Biochemist: The site on this dienelactone hydrolase domain-containing protein mixes greasy side chains with charged ones, across helices and loops. How does a nanobody cover the first kind without stranding the second away from water?

The target is MLRETIDIPTSAGTAEAYVTRPDEHDHPGVLLYMDAIGIRPRLRDMADRIAGWGYVVMVPNLFYRDGTIDDLQPRVDLTVAGNREAFFAEAMPRVHALVPELAAADADIYVHRLQHLPGVRDSPIGCVGYCMGGALSLRSAGLHSNAVAAAASFHGGNLVTDAETSPHLIATRSRARLYLGHADNDPSMPRDKIAVLESAFESAGLLFVSKVYPEAAHGFTMADTPVYQEDGAERHFTALEDLFHHGLMQ

The starting nanobody is QVQLVESGGGSVQAGGSLRLSCAASGTLSDFYMMGWFRQAPGKEREGVAALLIEFLLTYYADSVKGRFTVSLDNAKNTVYLQMNSLKPEDTALYYCAAAKDYTKEFFDPEKYDYWGQGTQVTVSA

Structural biologist: Every structure here is modelled, and every verdict on binding is a prediction from the modelled interface, not a measurement. Numbering is sequential along each chain, with no antibody scheme.

Biochemist: Start with glutamate 54 to tyrosine, leucine 56 to isoleucine and tyrosine 102 to lysine in the binder. Glu54 touches target Ser188 and His218, Leu56 meets Pro187, and Tyr102 covers Met92, Pro93 and His96. Does the variant at least match the start?

Structural biologist: No, it is predicted to fall far short. No reliable pose emerges, and the three mutations can't be separated.

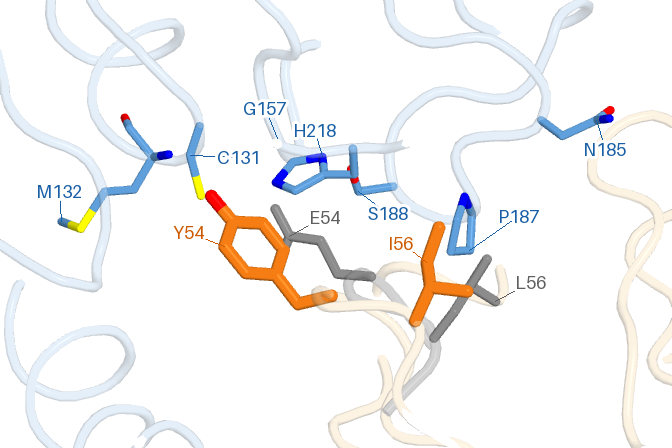
Glutamate 54 to tyrosine and leucine 56 to isoleucine near target Pro187, Ser188 and His218, with old side chains gray, new ones orange and target residues blue. Here and below, any dashes link polar atoms that lie close in one sampled model; the discussion ignores those that don't recur across predictions.

Biochemist: Next come threonine 27 to glutamate, serine 29 to phenylalanine and phenylalanine 55 to valine. Thr27 grazes target Pro190 and Lys193, while Ser29 meets both, plus Ser188, and hydrogen-bonds to the lysine. Phe55 sits against target Phe88, Met92, Cys131 and His218. Is association disrupted?

Structural biologist: Yes, severely, in the prediction, and the pose is uncertain. Losing either the serine's hydroxyl or the ring at 55 could contribute.

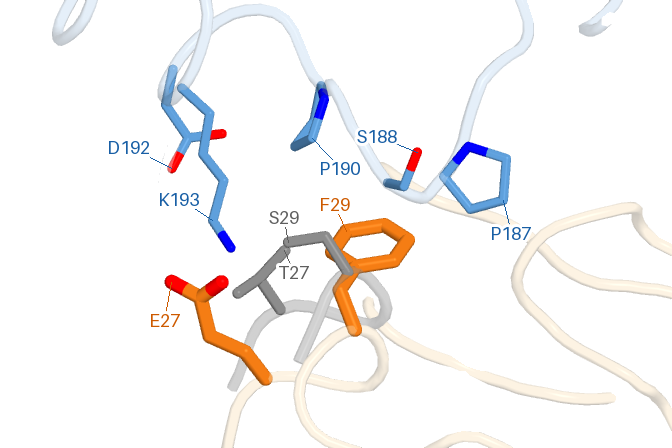
Serine 29 to phenylalanine and threonine 27 to glutamate near target Ser188, Pro190 and Lys193.

Biochemist: Now glutamate 54 to histidine with threonine 58 to asparagine, both in CDR2. Glu54 meets target Ser188 and His218, and Thr58 skims Glu85. Worth pursuing?

Structural biologist: No, predicted binding is worse. His54 keeps target Ser188 but loses His218, while Asn58 still skims Glu85. A carboxylate may be the better partner for that histidine.

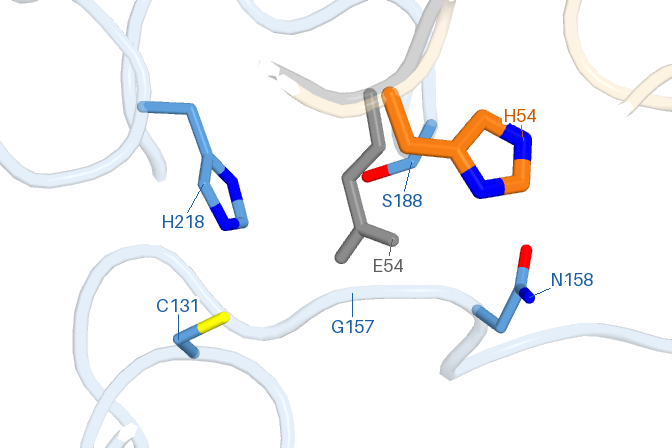
Glutamate 54 to histidine near target Ser188 and His218.

Biochemist: Take isoleucine 53 to leucine with lysine 104 to glutamate. Ile53 rests on target Pro187, and Lys104, in CDR3, has no lasting contact. True or false: binding weakens.

Structural biologist: False, it is predicted to strengthen, and this becomes the current lead. Leu53 keeps target Pro187, Glu104 reaches Pro93, and the binder's Phe55 backbone hydrogen-bonds to Arg84. Binder Tyr102 and Phe106 release target Pro93 and Ala89, respectively. The new contacts may outweigh those losses, though neither mutation can claim the credit alone.

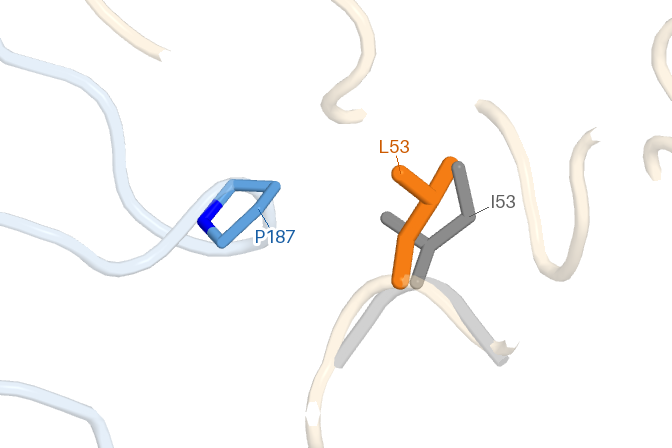
Isoleucine 53 to leucine beside target Pro187.

Biochemist: What about glutamate 54 to serine with tyrosine 59 to valine? Glu54 now hydrogen-bonds to target Asn158 besides touching Ser188 and His218. Tyr59 lies on target Glu85 and hydrogen-bonds to its backbone. Is this preferred over the current lead?

Structural biologist: No, the lead is expected to bind far better. The variant has no dependable pose. Both replacements are probably too short to make those bonds.

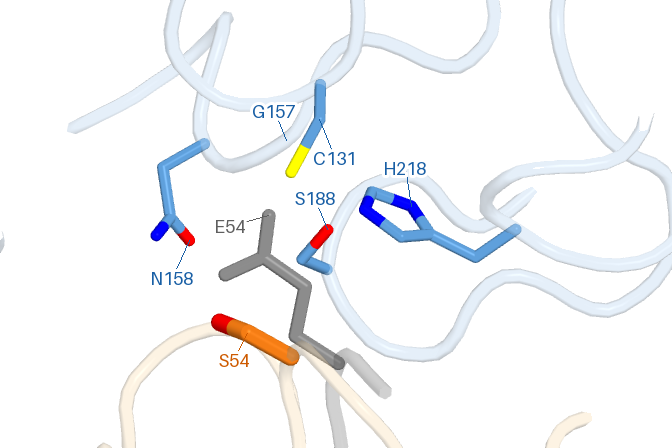
Glutamate 54 to serine near target Asn158, Ser188 and His218.

Biochemist: Consider tyrosine 32 to methionine with tyrosine 102 to histidine. Both rings lean on target Met92 and His96. Does that raise, lower or preserve binding?

Structural biologist: It lowers predicted binding sharply. Met32 only brushes target Met92, and His102 touches Met92 and Pro93. Binder Phe106 regains target Ala89, but neither new residue holds His96. This helical patch may need broad rings to cover it.

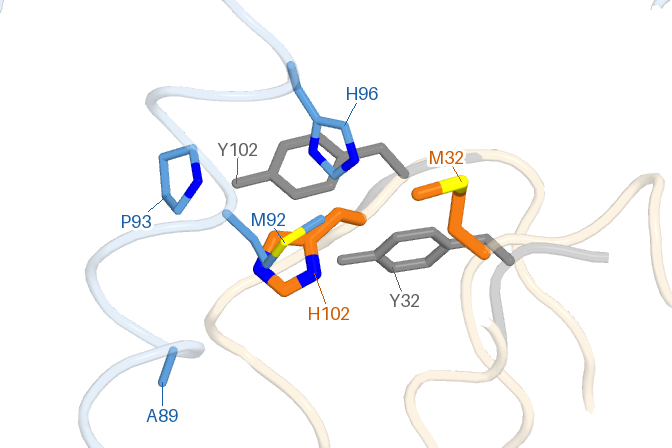
Tyrosine 102 to histidine and tyrosine 32 to methionine near target Met92, Pro93 and His96.

Biochemist: At those same positions, try tyrosine 32 to phenylalanine with tyrosine 102 to methionine. Does that clear the bar set by the lead?

Structural biologist: No, its modelled binding is weaker. Met102 covers target Met92, Pro93 and His96, and binder Phe106 again reaches Ala89. Phe32, however, leaves the helix and merely grazes target Asn158. The hydroxyl at 32 may help position the ring, though methionine could share the blame.

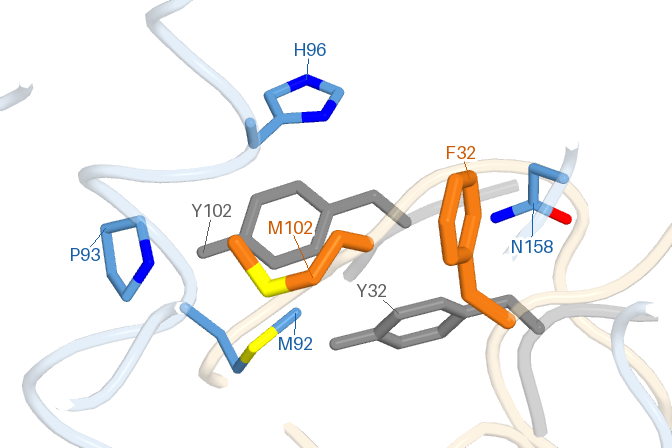
Tyrosine 102 to methionine and tyrosine 32 to phenylalanine near target Met92, His96 and Asn158.

Biochemist: Leucine 57, in CDR2, nestles against target Arg84, Glu85 and Phe88. Does leucine 57 to aspartate disrupt association?

Structural biologist: Yes, the predicted loss is large, with no trustworthy pose. Leucine probably fits against the ring and the hydrocarbon stems of the charged residues, where a carboxylate would be costly to bury.

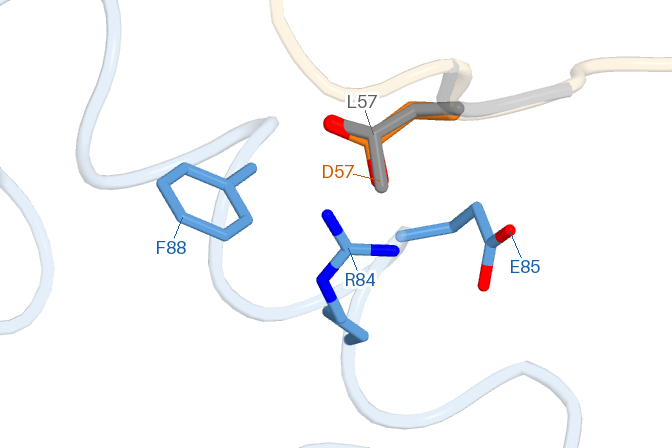
Leucine 57 to aspartate, laid onto the earlier design's pose, near target Arg84, Glu85 and Phe88.

Biochemist: Next are leucine 52 to valine and tyrosine 59 to arginine. Leu52 brushes target Met92, and Tyr59 has its bond to the Glu85 backbone. Is that variant worth pursuing?

Structural biologist: No, it is predicted to bind far worse. Val52 still brushes target Met92, but Arg59 forms no salt bridge with Glu85 and only skims Ala89. Binder Leu57 gains target Met92, while contacts with Lys193, Pro187 and Arg84 are lost elsewhere. Tyr59 may help seat the whole loop.

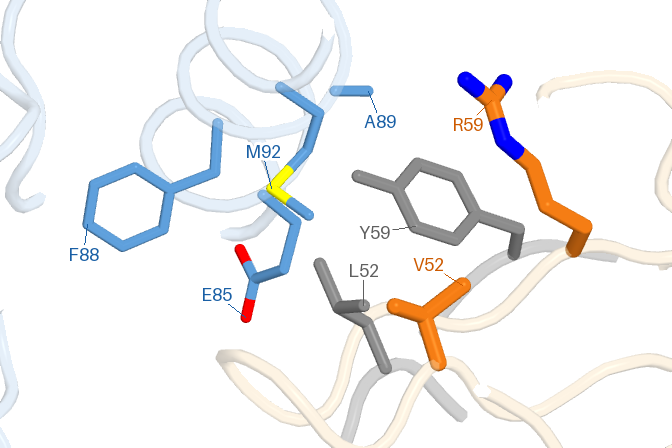
Tyrosine 59 to arginine and leucine 52 to valine near target Glu85, Ala89 and Met92.

Biochemist: Threonine 27, in CDR1, lightly touches target Pro190. True or false: threonine 27 to leucine weakens binding.

Structural biologist: True, according to the prediction. Leu27 grazes target Asp192 instead. Such faint contacts don't explain the loss.

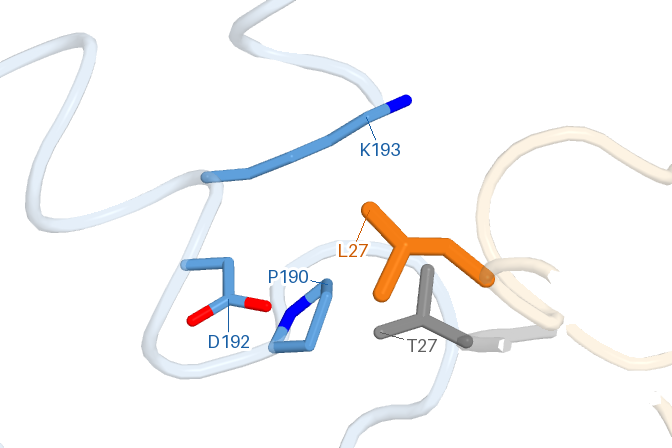
Threonine 27 to leucine near target Pro190 and Asp192.

Biochemist: Return to the contact with target Arg84, Glu85 and Phe88. Would leucine 57 to arginine be preferred over the current lead?

Structural biologist: No, the lead has far better predicted binding, and the variant finds no convincing pose. Both charges fare badly here, which suggests a need for nonpolar packing despite the charged neighbours.

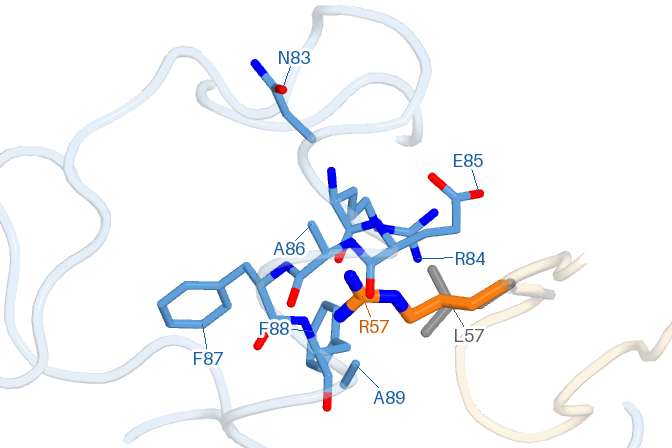
Leucine 57 to arginine, laid onto the earlier design's pose, near target Arg84, Glu85 and Phe88.

Biochemist: Consider phenylalanine 55 to tyrosine. The ring contacts target Phe88, Met92, Cys131 and His218, and its backbone bonds to Arg84. Does binding rise, fall or hold?

Structural biologist: It is predicted to rise, making this the current lead. Tyr55 retains all those contacts and shows no new hydrogen bond, so the contacts leave the gain unexplained. The hydroxyl may simply fill the space better.

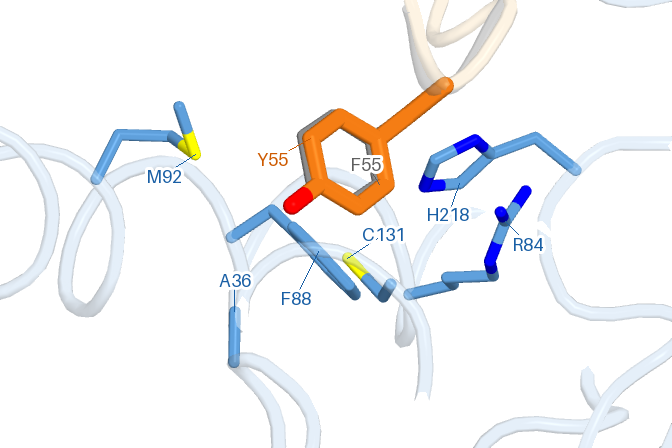
Phenylalanine 55 to tyrosine among target Phe88, Met92, Cys131 and His218.

Biochemist: Now leucine 53 to lysine with threonine 58 to glutamate. Leu53 rests on target Pro187, and Thr58 skims Glu85. Is this at least as good as the lead?

Structural biologist: No, predicted binding falls well below it. Both positions keep their partners, and binder Tyr102 regains target Pro93. But binder Ser29 loses its packing against target Ser188 and Lys193, and binder Glu54 slips off His218. The added charges may shift the loops, perhaps through repulsion between Glu58 and target Glu85.

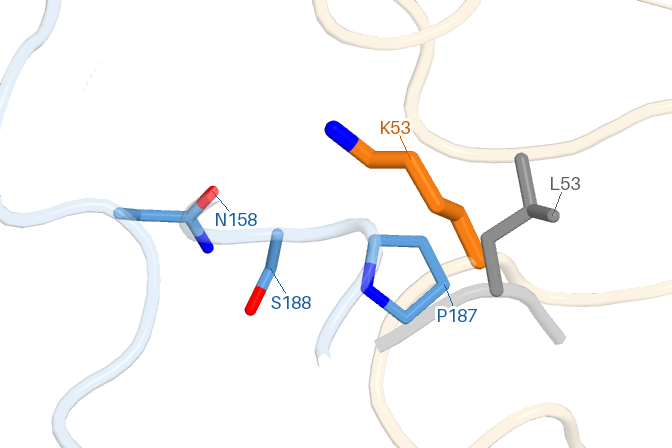
Leucine 53 to lysine near target Pro187 and Ser188.

Biochemist: Take threonine 58 to alanine, tyrosine 102 to phenylalanine and phenylalanine 106 to tyrosine. Thr58 skims target Glu85, Tyr102 covers Met92 and His96, and Phe106 has no stable partner. Is association disrupted?

Structural biologist: No, it is predicted to improve, so all three are kept. Ala58 still skims target Glu85, Phe102 adds Pro93, and Tyr106 settles on Ala89. Binder Ser29 regains its hydrogen bond to target Lys193, although Leu53 leaves Pro187 and Tyr55 loses its bond to Arg84. Fuller coverage of the helix may explain the gain, but no mutation is isolated.

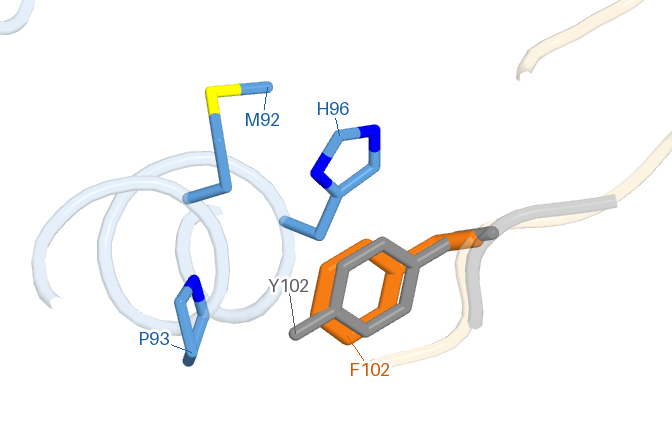
Tyrosine 102 to phenylalanine against target Met92, Pro93 and His96.

Biochemist: Which design comes out best overall?

Structural biologist: That one, with a confidently modelled interface and far better predicted binding than the start. It carries Leu53, Tyr55, Ala58, Phe102, Glu104 and Tyr106.

Its sequence is QVQLVESGGGSVQAGGSLRLSCAASGTLSDFYMMGWFRQAPGKEREGVAALLLEYLLAYYADSVKGRFTVSLDNAKNTVYLQMNSLKPEDTALYYCAAAKDFTEEYFDPEKYDYWGQGTQVTVSA

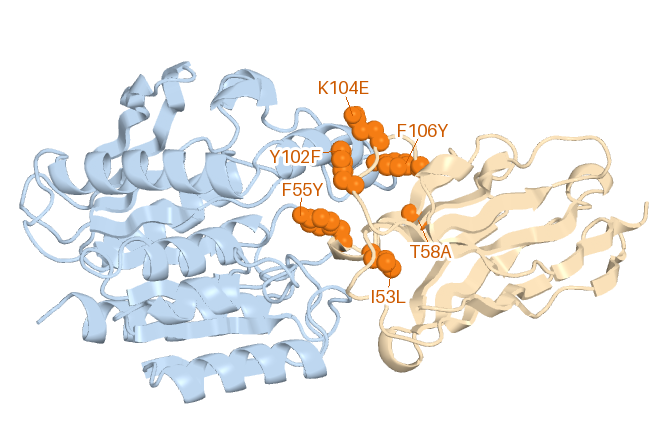
The final complex, target pale blue and binder pale orange, with side chains that differ from the start as orange spheres.

Biochemist: So what does this target want?

Structural biologist: The predictions favor an aromatic ring at binder position 55, tyrosine over phenylalanine, against target Phe88, Met92, Cys131 and His218, with nonpolar Leu57 beside Phe88. They also favor Tyr32 and Phe102 over the target's Met92 and His96, with Glu104 and Tyr106 along the same helix.

Among the polar contacts, binder Glu54 hydrogen-bonds to target Asn158 and His218, and binder Tyr59 to the backbone of target Glu85. Binder Ser29 and Asp30 hold target Lys193, while Leu56 and framework residues Leu72 and Asn74 cover Pro187.

The clearest things to avoid are either charge at 57 and leucine at 27. Replacing Tyr32, Glu54 or Tyr59 also looks unfavorable, although that evidence comes only from combined mutations.